Designing a minibinder against the galactitol-specific phosphotransferase enzyme IIB component

Our target was the galactitol-specific phosphotransferase enzyme IIB component, part of a bacterial sugar uptake system. The site was a patch of helix with its neighbouring strands and loops.

Target sequence: MNKKIIFACTSGIATSAVATEKVVQYCKSQGINVDPIQSNIGTIGKQDGMADLIIVTSAVKTELTTPVLNGLPLLTGFGEEELLEKIVAILKK

Starting minibinder, 65 residues long: GYFRRRYERIRRRGYTRRELERLMVEFREDYMERGARVEDEREFAEMDRDFFDALADFVAFIRAQ

A model of the two together, with the target as the first chain:
Amino acid sequence: MNKKIIFACTSGIATSAVATEKVVQYCKSQGINVDPIQSNIGTIGKQDGMADLIIVTSAVKTELTTPVLNGLPLLTGFGEEELLEKIVAILKK
Amino acid sequence: GYFRRRYERIRRRGYTRRELERLMVEFREDYMERGARVEDEREFAEMDRDFFDALADFVAFIRAQ
């Protein structure tokens, strides 16, 4: 079964295709198929419970039951490996 | 704005690459913490613009070291 990851940022700005592809390919290398979903911060509250993980690249005000990770390392390049390992750890639960 | 000023102070100080990478982590976390507290949408958008403009320069600065 495919896992679903929501990538969410502020309105009109999406996580780059490069960053999204890095996550998908890393998960695949670890045996996990991922369906990425692009979204924005304003709608993730309605999407709680619909995905296995939410990765945000802007600040989030709403507490969610779905795990949320800070995705800024994917944009800056600093701390990417640690983030990718956390993603896999969450999805393998 | 606040993030531009913070980055400019960092850039002027002559930090090592290792120190800059640690400061980058702190810079990103400061944004997440402050942004979570901003209720006004206009204020949030202004902070976002400030942060991401400064972030791009900060990344480029570290890479040039």
């Amino acid at each position: 079964m495919n896992k679903k990851i929501i990538f969410a940022c502020t309105s009109g700005i999406a996580t780059s295709a490069v960053a999204t592809e890095k996550v998908v390919q890393y998960c695949k290398s670890q045996g996990i198929n991922v369906d990425p979903i692009q979204s924005n911060i304003g709608t993730i509250g309605k999407q709680d419970g619909m995905a296995d993980l939410i990765i945000v690249t802007s600040a989030v005000k709403t507490e969610l039951t779905t795990p949320v990770l800070n995705g800024l390392p994917l944009l800056t390049g600093f701390g990417e490996e640690e983030l990718l390992e956390k993603i896999v750890a969450i999805l393998k639960k | 704005g606040y993030f531009r000023r913070r980055y400019e102070r960092i850039r002027r100080r002559g930090y090592t690459r290792r120190e800059l990478e640690r400061l980058m982590v702190e810079f990103r976390e400061d944004y997440m913490e402050r942004g979570a507290r901003v209720e006004d949408e206009r204020e949030f958008a202004e902070m976002d613009r400030d942060f991401f403009d400064a972030l791009a320069d900060f990344v480029a600065f570290i890479r040039a070291q």

At the outset, the binder's second and third helices lay across a largely nonpolar target surface formed by Leu72, Pro73, Thr76 and Phe78. They also reached the target's Asn70, on a strand, and a loop carrying Ser58 and Ala59. All structures and binding effects here were computed rather than measured, and may not hold in reality.

1. We begin with Arg28Leu, in the binder's second helix, which scored above the starting design. Arginine had rested against the target's Leu72 and Pro73 and hydrogen-bonded to Thr76 and the backbone of Phe78. Leucine gave up those bonds but packed against Leu72, Pro73 and Thr76, while its backbone gained a hydrogen bond to the target's Asn70. A shorter, uncharged side chain may have let the helix settle better. This design became the running best.

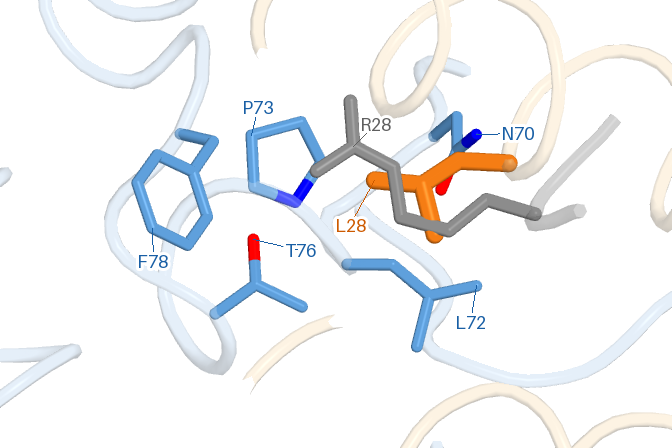
Arg28Leu is shown with the old side chain in gray, the new one in orange, and target residues Asn70, Leu72, Pro73, Thr76 and Phe78 in blue. Dashes in these pictures mark polar contacts in a single prediction; the text counts only contacts that most of the models share.

2. With Gly35Gln/Ala36Tyr, further along that helix, predicted affinity fell sharply. The original small residues had only grazed the target loop from Ala59 to Lys61, and the variant could not be placed reliably on the target. Crowding is a plausible reason, though the two edits cannot be judged separately. Neither was kept.

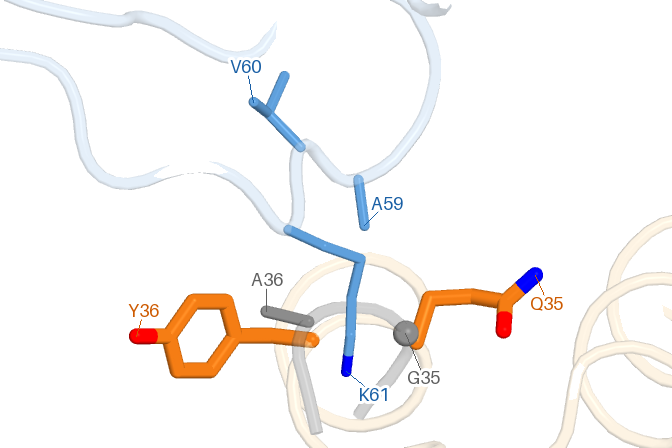
Gly35Gln/Ala36Tyr is shown beside target residues Ala59, Val60 and Lys61.

3. Ile62Val, in the binder's third helix, scored level with the running best. Valine still met the target's Phe78, although the binder's Val59 lost its own contact with that ring. The position seemed to tolerate a slightly smaller branched side chain, but isoleucine stayed.

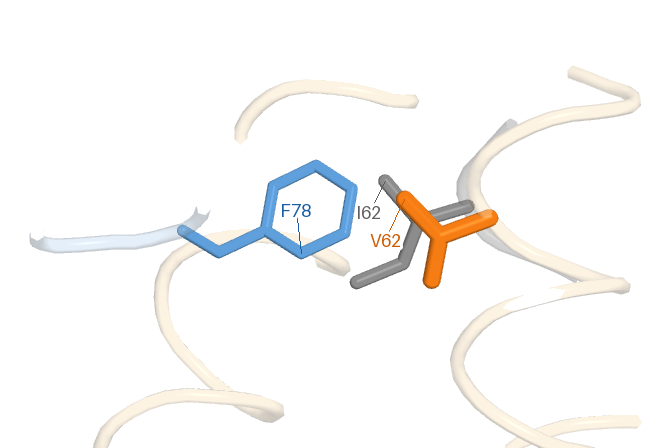
Ile62Val is shown with the target's Phe78.

4. Glu29Ser was predicted to diminish binding. From the second helix, glutamate had hydrogen-bonded to the target's Asn70, which serine hardly reached. Serine is polar too, but it was probably too short to hold that bond, and the edit was dropped.

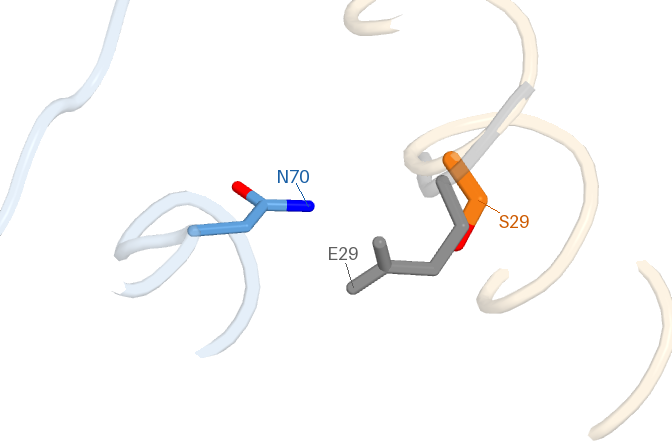
Glu29Ser is shown with the target's Asn70.

5. The next design, Met32Phe, scored far below the running best. This second-helix methionine had nestled among the target's Val56, Thr57, Ser58, Ala59, Asn70 and Leu72. Phenylalanine lost Thr57 and Leu72, suggesting that a rigid ring followed this uneven surface less well than a flexible chain. Methionine was retained.

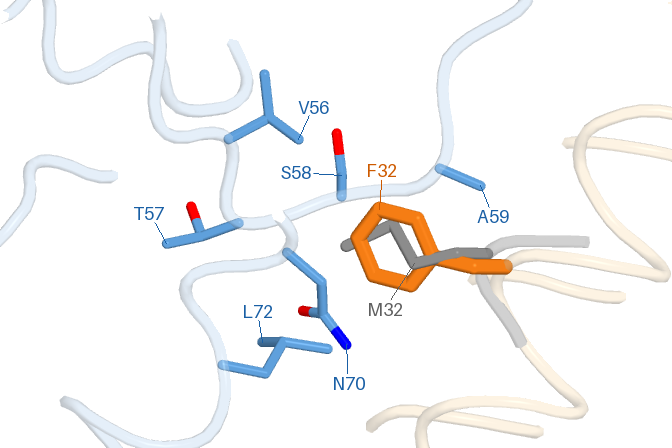
Met32Phe is shown among target residues Val56 to Ala59, Asn70 and Leu72.

6. With Glu8Arg/Ala64Arg, predicted affinity rose. These binder positions, in the first and third helices, had no lasting contact with the target before or after, so the contacts do not explain the gain. Added positive charge or an effect on the fold might have mattered, but neither edit can be credited alone. Both entered the running best, alongside Leu28.

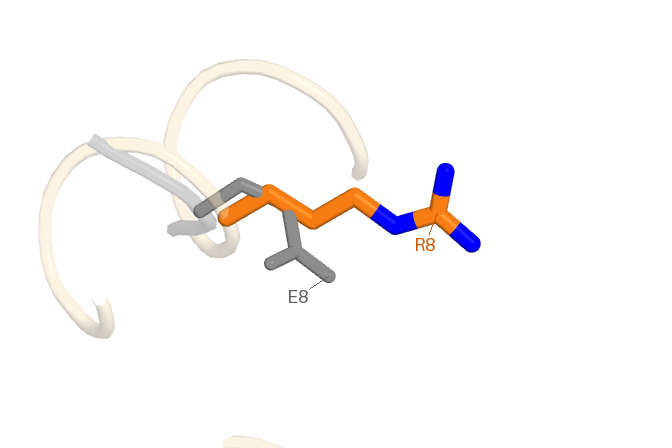
Glu8Arg is shown with no target residue near enough to draw.

7. Met24Phe/Glu39Asp scored below the new running best. In the second helix, phenylalanine kept methionine's contact with the target's Phe78 and added Thr76; in the following loop, aspartate lost glutamate's faint touch on the target's Lys61. The binder's Phe52 picked up the target's Ser58. However, the backbone bond from binder Leu28 to target Asn70 disappeared, as did the packing of binder Tyr31 and Met32 against target Leu72 and Thr57, respectively. This design could not tell us which edit was responsible, and both were set aside.

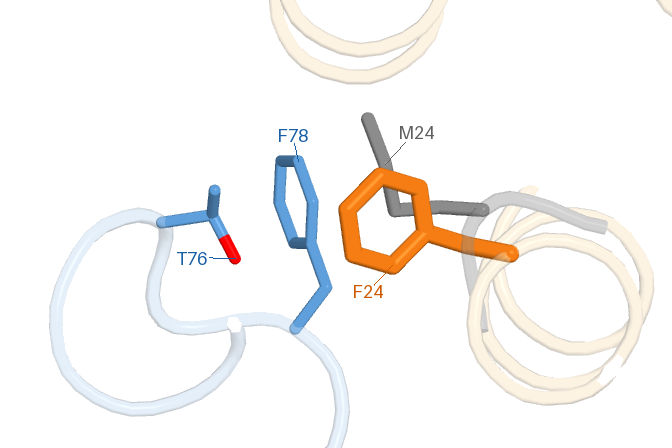
Met24Phe is shown with target residues Thr76 and Phe78.

8. Predicted affinity fell with Leu23Ala, in the second helix. Neither side chain engaged the target consistently, so the interface offers no explanation. Leucine may have helped hold the binder's own helices together, and it remained in place.

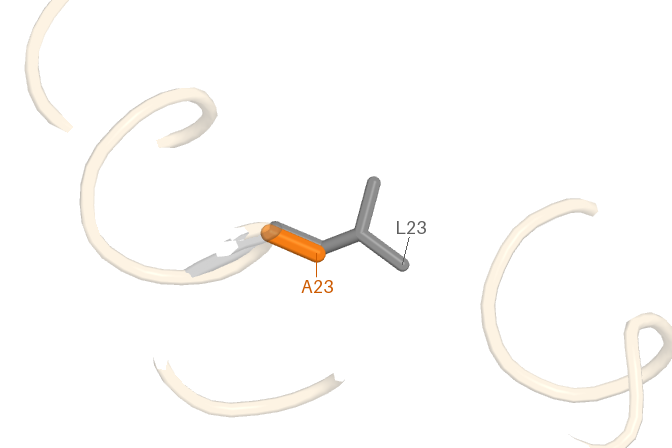
Leu23Ala is shown without target residues, none being close enough to draw.

9. Tyr31Phe, also in the second helix, was predicted to diminish binding greatly. Tyrosine had packed against the target's Ser58, Ala59 and Leu72, hydrogen-bonding to Ser58 and the backbone of Ala59. Without the hydroxyl, the ring kept only its packing against Ser58 and Leu72. The binder's Asp48 gained a bond to Ser58, while its Leu28 lost the one to target Asn70. The hydroxyl appears to have anchored the binder to this loop, and tyrosine stayed.

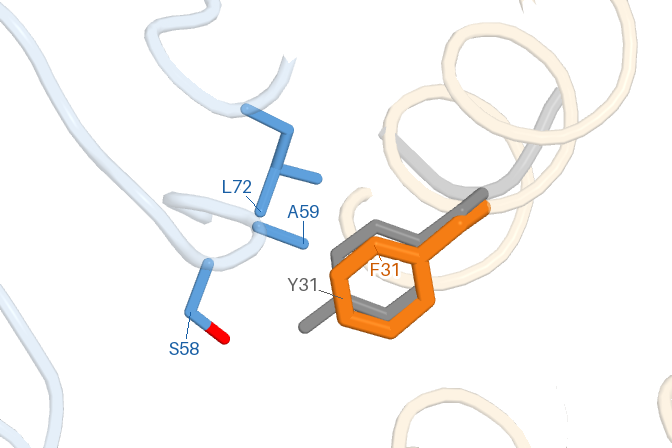
Tyr31Phe is shown with target residues Ser58, Ala59 and Leu72.

10. On its own, Met24Phe scored below the running best. The ring again added the target's Thr76 to its contact with Phe78. Elsewhere, binder Glu29 formed a salt bridge with target Lys86, and binder Arg63 reached Phe78. Yet the binder's Leu28, Tyr31 and Met32 suffered the same losses as in design 7. This edit was therefore enough to produce them, perhaps because the ring nudged the second helix out of position. It was not carried forward.

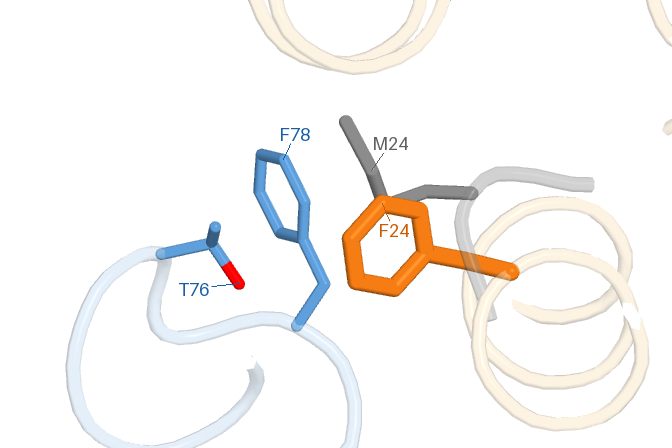
Met24Phe is shown beside the target's Thr76 and Phe78.

11. With Ala36Leu, predicted affinity fell steeply. Where alanine had just brushed the target loop, leucine pressed against its Val60 and Lys61, and binder Leu28 lost its backbone bond to target Asn70. Extra bulk may have propped the second helix away from the surface, which would also fit design 2. Alanine was kept.

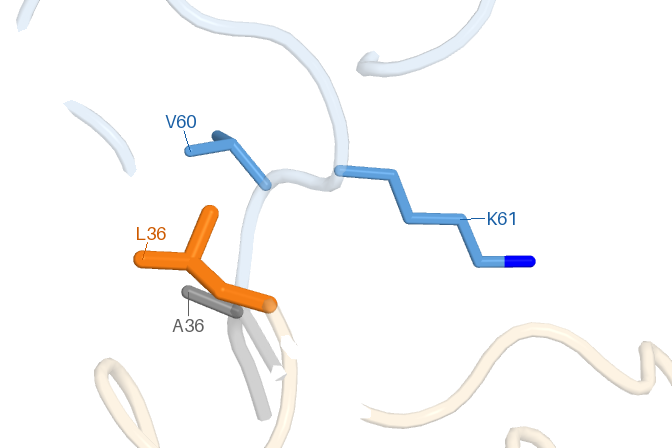
Ala36Leu is shown with target residues Val60 and Lys61.

12. Glu29Leu scored far below the running best and was discarded. No dependable bound arrangement emerged, so we have no new contacts to inspect. Leucine's side chain cannot replace glutamate's hydrogen bond to the target's Asn70. Together with the milder loss for serine, this suggests a preference for both polarity and reach.

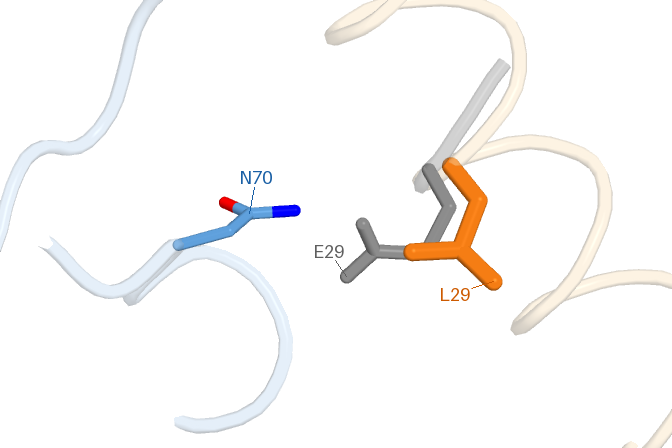
Glu29Leu is shown with the target's Asn70.

13. Gly35Ile/Phe44Tyr was predicted to diminish binding severely. Glycine, in the second helix, had skimmed the target's Ala59 and Lys61, while phenylalanine packed against them from the third. The variant's position on the target was uncertain. Both edits added bulk near that loop and either could have caused the loss; neither was kept.

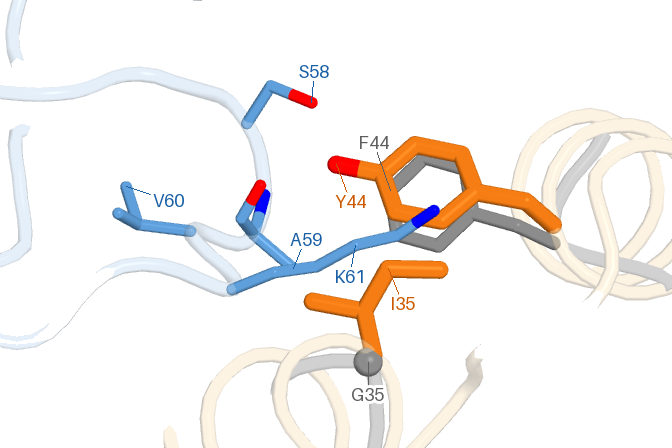
Gly35Ile/Phe44Tyr is laid onto the earlier design's pose, beside target residues Ser58, Ala59, Val60 and Lys61.

14. Phe51Ser, in the third helix, brought a large fall in predicted affinity. Phenylalanine had lain against the target's Leu72, and with serine there was no convincing model of the complex. A small polar residue probably left a gap in the hydrophobic packing, possibly within the binder as well. The running best stood.

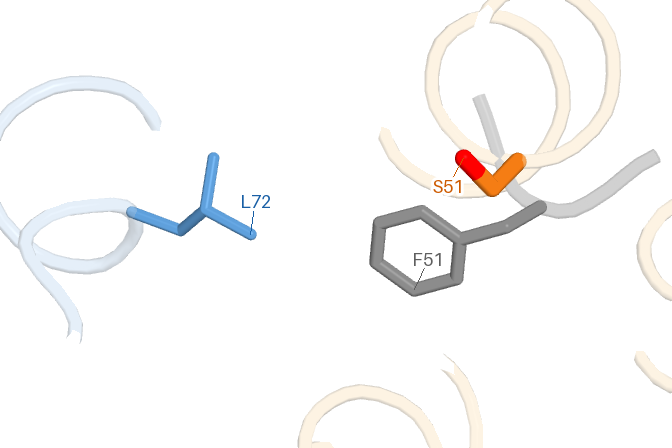
Phe51Ser is shown with the target's Leu72.

15. One helical turn along, Leu55Phe scored far below the running best. Leucine had touched the target's Thr76, and the ring reached Leu72 as well. The binder's Val25 and Leu28 gained packing against target Gly79 and Asn70, respectively, and its Glu29 formed a salt bridge with target Lys86. But binder Met24 left target Phe78, binder Tyr31 left Leu72, and Leu28 lost its backbone bond to Asn70. The larger residue seems to have rearranged the interface unfavourably, and leucine remained.

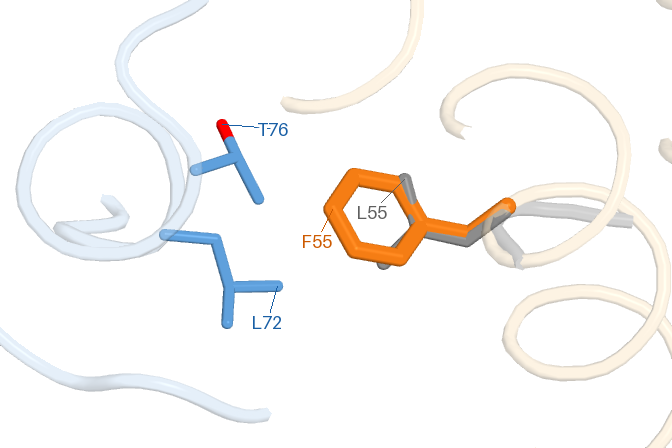
Leu55Phe is shown with target residues Leu72 and Thr76, with the old binder laid onto the new pose.

16. Glu41Asp left predicted affinity essentially unchanged. This third-helix glutamate had made only glancing contact with the target's Lys61, and the shorter aspartate made none that persisted. That contact apparently mattered little, and the edit was not adopted.

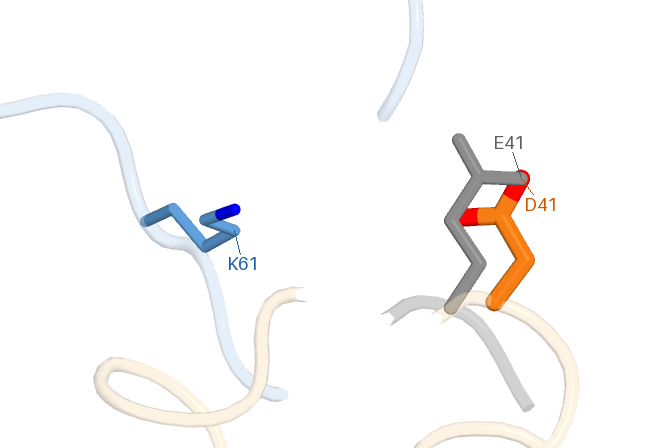
Glu41Asp is shown with the target's Lys61.

17. Leu28Gln was predicted to boost binding. Glutamine preserved leucine's backbone bond to the target's Asn70 and its packing against Leu72 and Pro73. It also recovered the hydrogen bonds that arginine had made to the target's Thr76 and the backbone of Phe78. Compact and neutral, yet polar at its tip, it seems to have combined the advantages of both predecessors. This design became the running best.

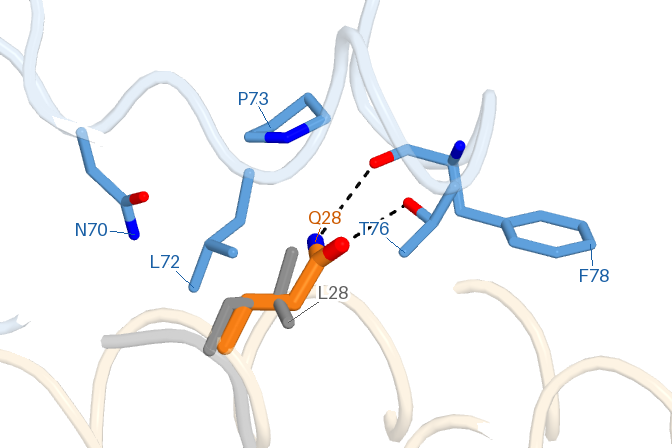
Leu28Gln is shown with target residues Asn70, Leu72, Pro73, Thr76 and Phe78.

18. With Val25Thr/Met32Phe, both in the second helix, predicted affinity fell a long way. Threonine lost valine's light touch on the target's Phe78 and Gly79, and phenylalanine lost methionine's contact with the target's Thr57. The binder's Gln28 also gave up its backbone bond to target Asn70 and its packing against Pro73. The edits' shares in the fall could not be separated here, and both were dropped.

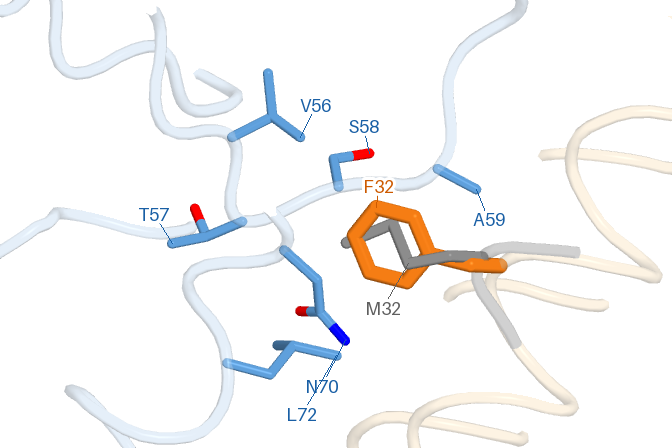
Met32Phe is shown with target residues Val56 to Ala59, Asn70 and Leu72.

19. Met32Phe alone, now alongside Gln28, scored far below the running best. The ring kept methionine's contacts except for the target's Thr57, which it had also missed in designs 5 and 18. So a large loss did not require Val25Thr. The modest change in contacts may understate how poorly a flat ring fitted here, and methionine stayed.

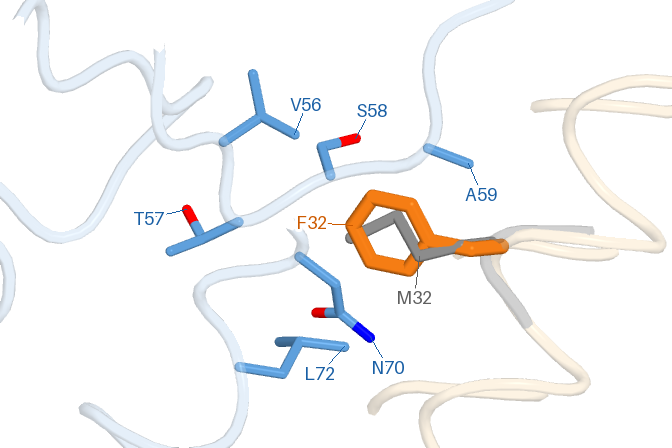
Met32Phe is shown beside the target's Val56 to Ala59, Asn70 and Leu72.

The overall best was design 17, carrying Glu8Arg/Arg28Gln/Ala64Arg relative to the start. It scored far above the starting design, and its interface was predicted with confidence.

Final sequence: GYFRRRYRRIRRRGYTRRELERLMVEFQEDYMERGARVEDEREFAEMDRDFFDALADFVAFIRRQ

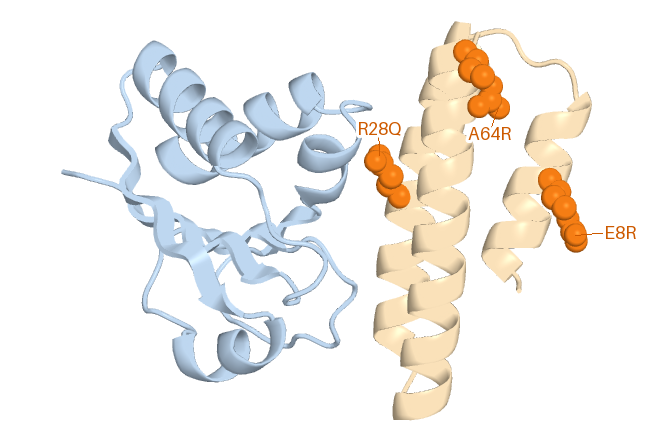
The final complex is shown with the target in pale blue, the binder in pale orange, and the side chains changed by Glu8Arg/Arg28Gln/Ala64Arg as orange spheres.

So what did this target want from a binder? On the binder's second helix, the predictions favoured Gln28 for combined packing and hydrogen bonding, Tyr31 with its hydroxyl directed at the target's Ser58–Ala59 loop, and flexible Met32 between that loop and the target's Asn70 and Leu72. They also favoured a long polar residue at binder position 29, although its bond to Asn70 was not among the final model's contacts.

Around this centre, the favoured design covered the target's Leu72 with binder Phe51 and Phe52, and the target's Thr76 and Phe78 with binder Met24, Leu55, Val59 and Ile62, where valine also served. Binder Phe44 rested against target Ala59, and binder Glu39 formed a salt bridge with target Lys61. Away from the interface, the predictions preferred keeping the binder's Leu23 and adding Arg8 and Arg64 as a pair.

The predictions argued against phenylalanine at binder positions 24, 32 and 55, extra bulk at 36 and possibly 35, removing the hydroxyl at 31, and a small polar residue at 51. Larger side chains often gained a local contact while disturbing others, so the predictions favoured keeping the second helix's close fit and satisfying the target's polar groups along it.